Biochemist: The target is a Streptomyces killer toxin-like beta/gamma crystallin domain-containing protein from Pseudonocardiaceae.

Target sequence: MRKTNSGRMARAAGVVGALGVALTLTTTGMAQAATPGHLTICNHQGSSVTVKFPGRGGLSYSPGMGPTCTTFNSAGQGNERIDVFAGGRFLGSSIYNGQRGTEVHVVPGPSFYVS

Starting minibinder: GVEIEFEIDDEEYSFEFDEDNIRSLNLYDEDDGYKASISFIDDDKNYSLLVDEDGNAIFIDDDGNETILKKFELDIDLIFLGKKYKLYIEVEKQ

In silico complex, binder last:
Amino acid sequence: MRKTNSGRMARAAGVVGALGVALTLTTTGMAQAATPGHLTICNHQGSSVTVKFPGRGGLSYSPGMGPTCTTFNSAGQGNERIDVFAGGRFLGSSIYNGQRGTEVHVVPGPSFYVS
Amino acid sequence: GVEIEFEIDDEEYSFEFDEDNIRSLNLYDEDDGYKASISFIDDDKNYSLLVDEDGNAIFIDDDGNETILKKFELDIDLIFLGKKYKLYIEVEKQ
Repeated sequence: MRKTNSGRMARAAGVVGALGVALTLTTTGMAQAATPGHLTICNHQGSSVTVKFPGRGGLSYSPGMGPTCTTFNSAGQGNERIDVFAGGRFLGSSIYNGQRGTEVHVVPGPSFYVS
Repeated sequence: GVEIEFEIDDEEYSFEFDEDNIRSLNLYDEDDGYKASISFIDDDKNYSLLVDEDGNAIFIDDDGNETILKKFELDIDLIFLGKKYKLYIEVEKQ
């Protein structure tokens, strides 16, 4: 993280939310979207995976090691922060959508994607 | 690439990186709640930015500590995992 003088990033300090068009973030070939109130974790790499819910006292879900995805009844109907770990290392945070359900895929790198 | 610029306690901070530093990227285009989530590595540390539909943003450091951002800019224009992403958000809250 760099502290910057923002000379090349200088913009009017006006209040504007401006949005570009985003292409689809998930593959169309995912046959089943996540199930409402459920978290599915798919580990596509060699270390363990844990997904934590910091807003739930750190409640966490860890699938068994193996090639298949594991689905947990995580409940909830809104959006919540989740934290993704591989091999015990924090990879980053993302969003669990309880109304739609959420899939977390951890891939070599390691990195992850959420759908 | 990605450019993130924000302010905490009247100090300005920035990140500038390409797809090689992204650990996760999601743009939410249909639901209430968060509009974007990005996790990335910078100088061997993992950071995240979560932005909701109302322009509220949470910056998350390598230790998992949250900071709510009142002023930030997010500019995404790249290809990641074979998908094209383009998003620009600029917010200043009272």

Structural biologist: Nothing here is measured in a lab: the structures are computed, and each effect is judged by how a prediction model rates the interface.

Biochemist: What does p.Asn26Ile do in the binder's third strand?

Structural biologist: Predicted binding is greatly reduced. Asn26 rests against target Val114 and hydrogen-bonds to its backbone. Isoleucine's branched, nonpolar side chain cannot make that bond and may fit poorly; no reliable pose emerges.

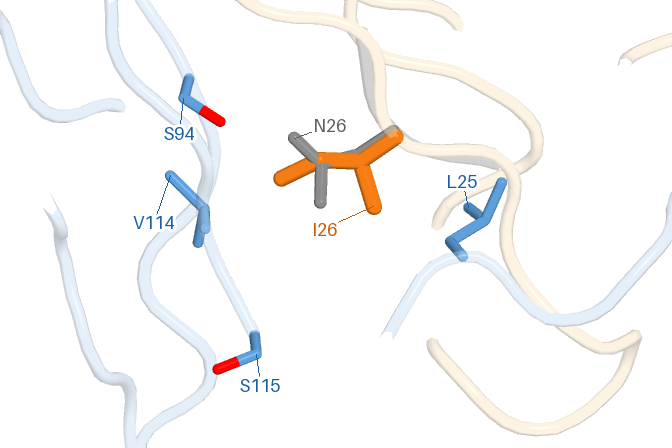
Binder p.Asn26Ile overlaid on the earlier pose near target Ser94 and Val114, with the old side chain gray, the new one orange and target residues blue. In every panel, a dashed line is a polar contact in that particular model; some don't hold up in repeat predictions, and the text doesn't count them.

Biochemist: And p.Lys35Leu with p.Asp44Gly?

Structural biologist: The modelled interaction gets weaker. Position 35, in strand four, has no lasting target contact either way. Asp44, in a loop, makes a salt bridge and a backbone hydrogen bond with target Arg89, and both vanish with glycine as the binder shifts. That is a plausible cause, though the replacements come together.

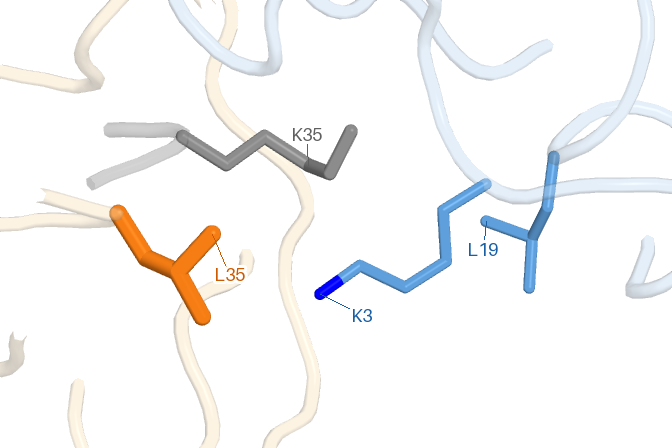
Binder p.Lys35Leu with target Lys3 and Leu19.

Biochemist: What about p.Leu27Ile plus p.Ile60Leu?

Structural biologist: This candidate is far less likely to bind, by the model, and has no dependable pose. Leu27, in strand three, only grazes the target, while Ile60, in strand six, lies against target Arg81 and Phe90. Both swaps preserve hydrophobicity, so branching may matter, but I cannot say at which site.

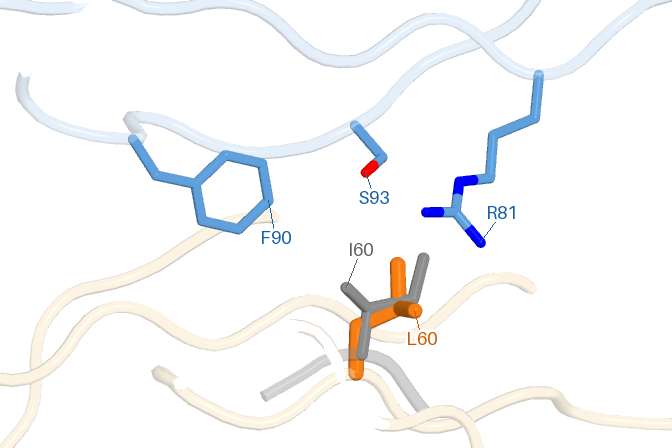
Binder p.Ile60Leu with target Arg81, Phe90 and Ser93.

Biochemist: How does p.Ser48Gln fare in strand five?

Structural biologist: Predicted binding is sharply reduced. Ser48 nestles against target Ser93 and hydrogen-bonds to its backbone. Glutamine is also polar but probably too long for that close approach, and the model cannot place the binder with confidence.

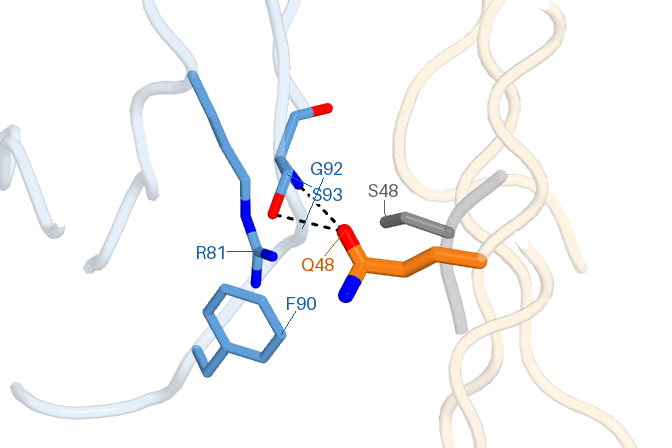
Binder p.Ser48Gln with target Arg81, Phe90, Gly92 and Ser93.

Biochemist: Suppose we combine p.Ser39Tyr and p.Leu50Ser.

Structural biologist: The modelled interaction gets much weaker, leaving the pose uncertain. In strand four, Ser39 touches target Gly92 and Phe112 and bonds to the Ser93 backbone. In strand five, Leu50 covers target Arg81, Ser93 and Ser94. Tyrosine could crowd the first site, serine could underfill the second, or both.

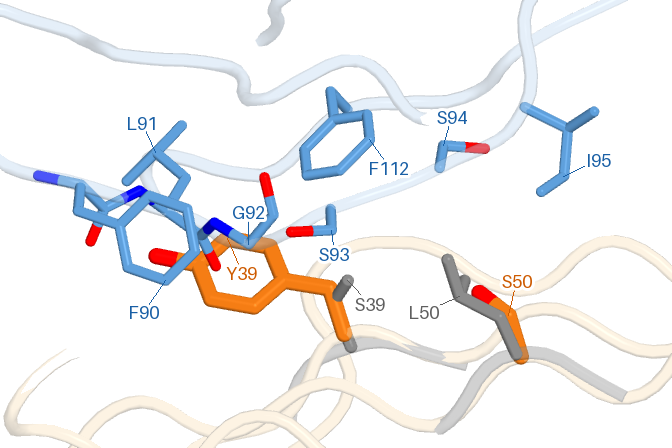
Binder p.Ser39Tyr and p.Leu50Ser overlaid on the earlier pose near target Gly92, Ser93, Ser94 and Phe112.

Biochemist: What happens with p.Ser24Glu in strand three?

Structural biologist: By the model, binding becomes far less likely. Ser24 sits against target Phe112 and hydrogen-bonds to its backbone. Glutamate is longer and cannot donate that bond to a carbonyl, which may explain why no credible pose remains.

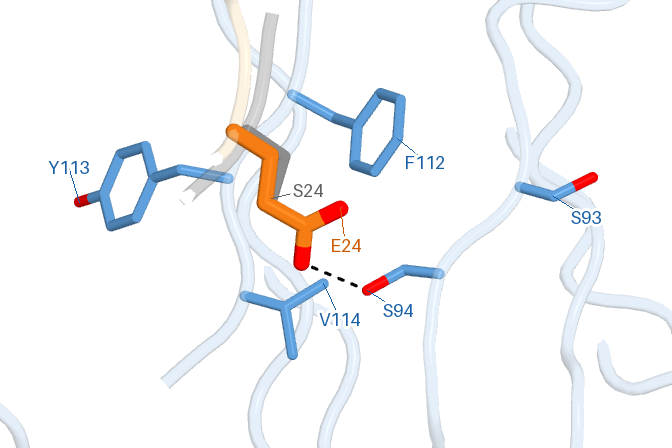
Binder p.Ser24Glu with target Phe112, Tyr113 and Val114.

Biochemist: And p.Glu12Phe together with p.Leu50Gln?

Structural biologist: Predicted binding is heavily reduced, with no trustworthy pose. Glu12, in strand two, hydrogen-bonds to target Ser6, which a phenyl ring cannot do. Glutamine puts a polar amide where Leu50 supplies nonpolar packing. Either could be responsible.

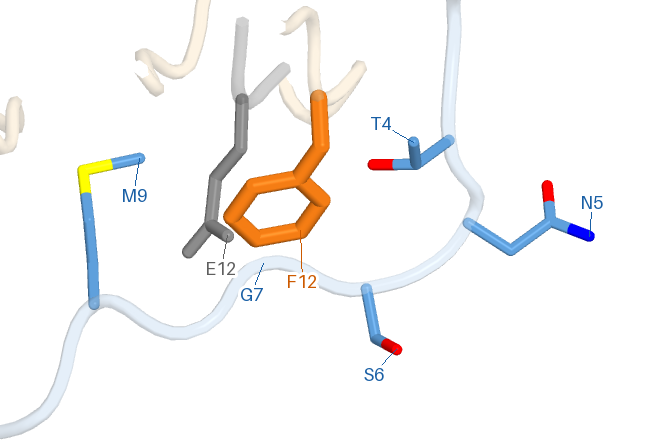
Binder p.Glu12Phe with target Asn5, Ser6 and Gly7.

Biochemist: What does p.Leu50Phe do alone?

Structural biologist: It makes the modelled interaction far weaker and the placement unreliable. The ring is hydrophobic but perhaps too bulky against target Arg81, Ser93 and Ser94. A need for leucine's size and shape would also fit the serine and glutamine candidates, although only phenylalanine isolates this position.

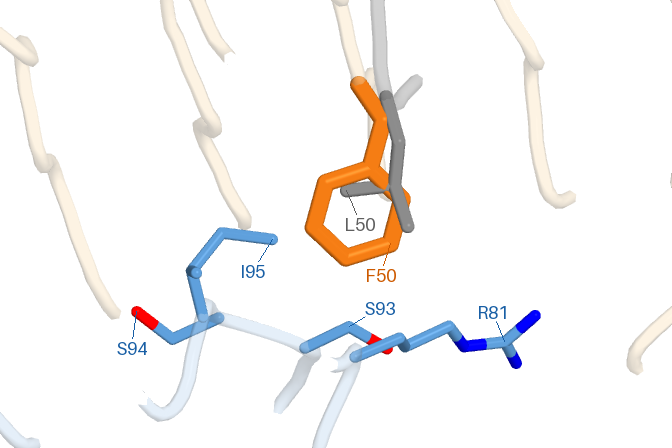
Binder p.Leu50Phe with target Arg81, Ser93, Ser94 and Ile95.

Biochemist: How about p.Leu87Val in strand nine?

Structural biologist: Predicted binding is essentially unchanged. Leu87 merely brushes target Leu19 and Gly20, and the shorter valine makes no persistent contact, so little seems at stake despite a shift in pose. The starting sequence remains the working design.

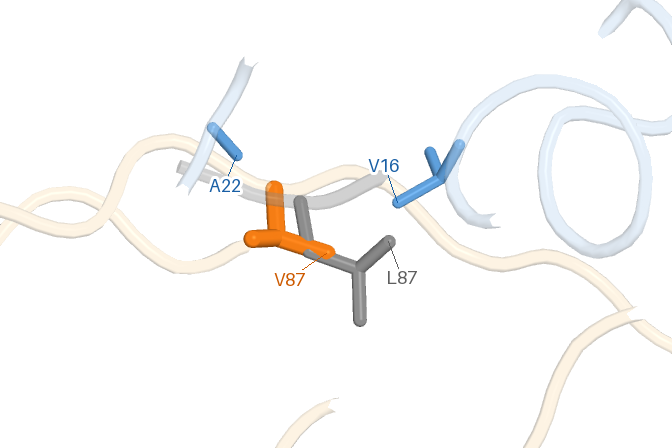
Binder p.Leu87Val near target Val16 and Ala22, with the old binder overlaid on the new pose.

Biochemist: What comes of p.Gly64Glu in strand seven?

Structural biologist: The modelled interaction gets much stronger. Glycine offers only a backbone hydrogen bond to target Arg81. Glutamate keeps it, adds a salt bridge to target Lys52 and lies against target Phe85 and Phe90. These gains apparently outweigh the nearby negative charge of target Asp83 and contacts lost as the pose adjusts, including binder Ser37's bond to target Ser94. This becomes the working design.

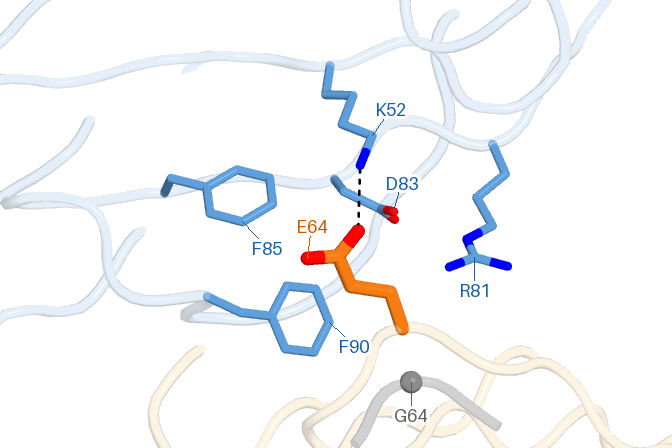
Binder p.Gly64Glu with target Lys52, Arg81, Asp83, Phe85 and Phe90.

Biochemist: On that background, what does p.Ala36Met do?

Structural biologist: The candidate is about as likely to bind, by the model. Neither side chain at this strand-four position engages the target consistently, so the extra bulk seems to add nothing. Ala36 stays.

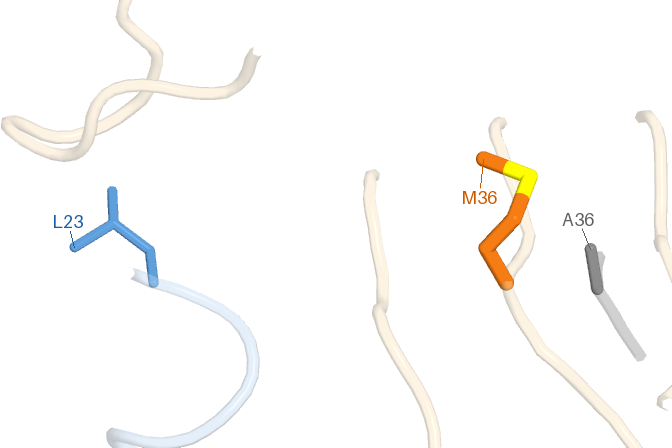
Binder p.Ala36Met with target Leu23.

Biochemist: And p.Asp44Val with p.Glu64Asp?

Structural biologist: Predicted binding is greatly reduced, and the pose becomes uncertain. Valine, like glycine earlier, cannot form a salt bridge with target Arg89. Aspartate keeps Glu64's charge but may be too short to reach target Lys52 or cover Phe85 and Phe90. The two effects cannot be separated.

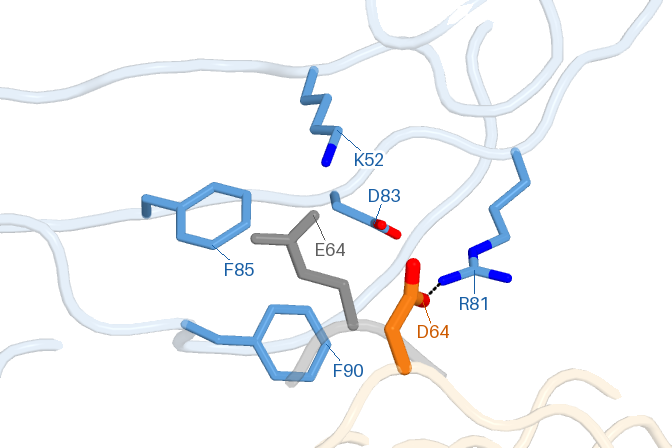
Binder p.Glu64Asp with target Lys52, Arg81, Asp83, Phe85 and Phe90.

Biochemist: What about p.Ser37Phe in strand four?

Structural biologist: The model finds it much less likely to bind. Ser37 now only skims target Ser93 and Ser94, but light contact need not mean spare room. A ring probably crowds that strand, and no convincing pose is found.

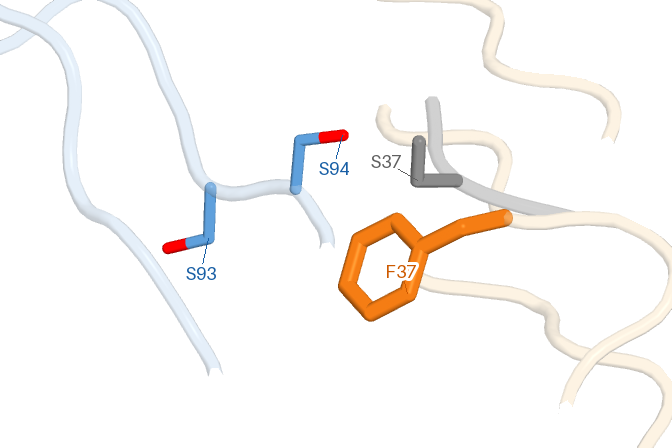
Binder p.Ser37Phe with target Ser93 and Ser94.

Biochemist: How does p.Glu73Asp behave in strand eight?

Structural biologist: It leaves predicted binding about the same. Glu73 pairs with target Arg11 in the starting design but has no stable contact in the working design. Aspartate keeps the charge and makes none either, so it is not retained.

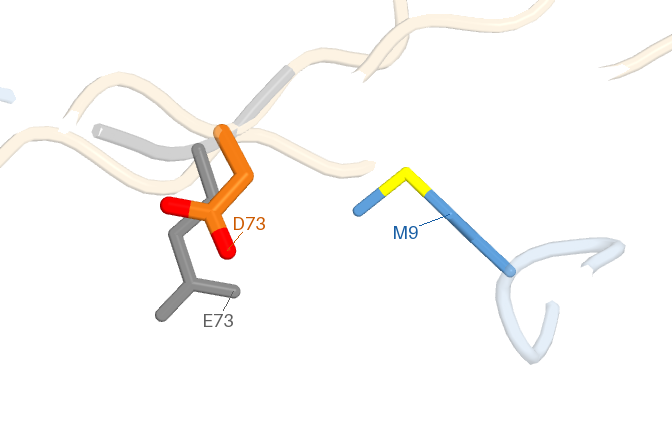
Binder p.Glu73Asp near target Met9, with the old binder overlaid on the new pose.

Biochemist: And p.Glu73Lys?

Structural biologist: Predicted binding is improved. Lysine also lacks a lasting contact. As the pose moves, binder Ile60 gains contact with target Ser93, while binder Asn26, Tyr28 and Phe80 lose contacts with target Val114, Ser94 and Ser111, respectively. Charge reversal may act indirectly, but the contacts do not explain the gain. Lys73 joins Glu64 in the working design.

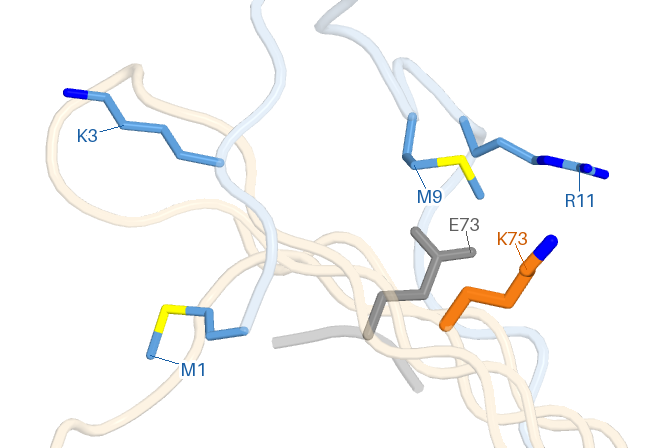
Binder p.Glu73Lys with target Met1, Lys3, Met9 and Arg11.

Biochemist: What happens with p.Ser14His plus p.Leu78Ala?

Structural biologist: The modelled interaction gets stronger, and both are kept. Ser14, in strand two, has a backbone-to-backbone hydrogen bond with target Arg2, whereas histidine has no consistent contact. Position 78, in strand eight, has none before or after. The shifted binder regains the three contacts just lost, although its Asn26 gives up the bond to target Val114's backbone and its Glu11 leaves target Lys3. Any benefit looks indirect, and neither replacement can take sole credit.

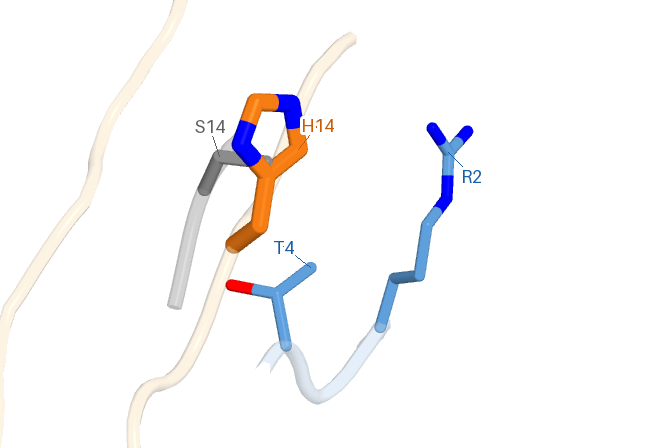
Binder p.Ser14His with target Arg2 and Thr4.

Biochemist: Which design comes out best overall?

Structural biologist: The one carrying p.Ser14His, p.Gly64Glu, p.Glu73Lys and p.Leu78Ala. Its interface is confidently modelled, and its predicted binding is greatly improved over the start.

Final sequence: GVEIEFEIDDEEYHFEFDEDNIRSLNLYDEDDGYKASISFIDDDKNYSLLVDEDGNAIFIDDDENETILKKFKLDIDAIFLGKKYKLYIEVEKQ

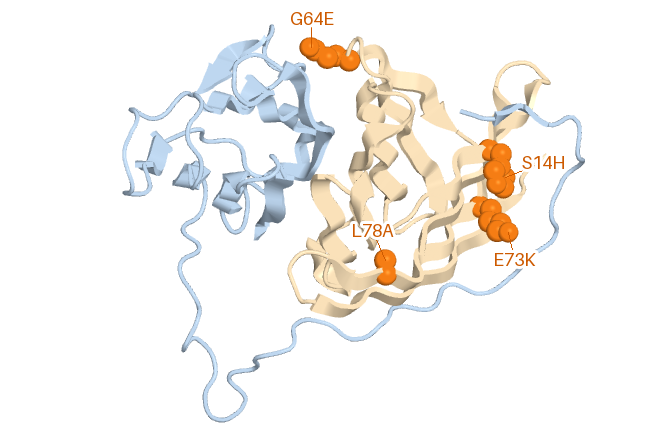
The whole final complex, with the target pale blue, the binder pale orange and side chains that differ from the start as orange spheres.

Biochemist: So what does this target want from a binder?

Structural biologist: The predictions favor a sheet that meets the target's strands around Arg89 to Ile95 and Ser111 to Val114; contacts with its N-terminal stretch fade from the final interface. Small polar side chains suit the close approaches: binder Ser24 at target Phe112, Ser39 and Ser48 at the target Ser93 backbone, Ser37 at target Ser94, and Asn26 beside target Val114. Medium aliphatic residues, binder Leu50 and Ile60, cover target Arg81 and Ser93, while binder Tyr28 and Tyr34 rest on target Ile95.

Acidic residues are favored opposite the surrounding positive charges. The best evidence is for binder Glu64, long enough to reach target Lys52 while packing against Phe85 and Phe90. Binder Asp44, Glu66 and Asp32 pair with target Arg89, Arg81 and Arg100, respectively.

The predictions argue against enlarging the interface serines, putting isoleucine at binder position 26 or an aromatic ring at 50. Removing Asp44's charge or shortening Glu64 also looks risky, though those replacements appear only in pairs.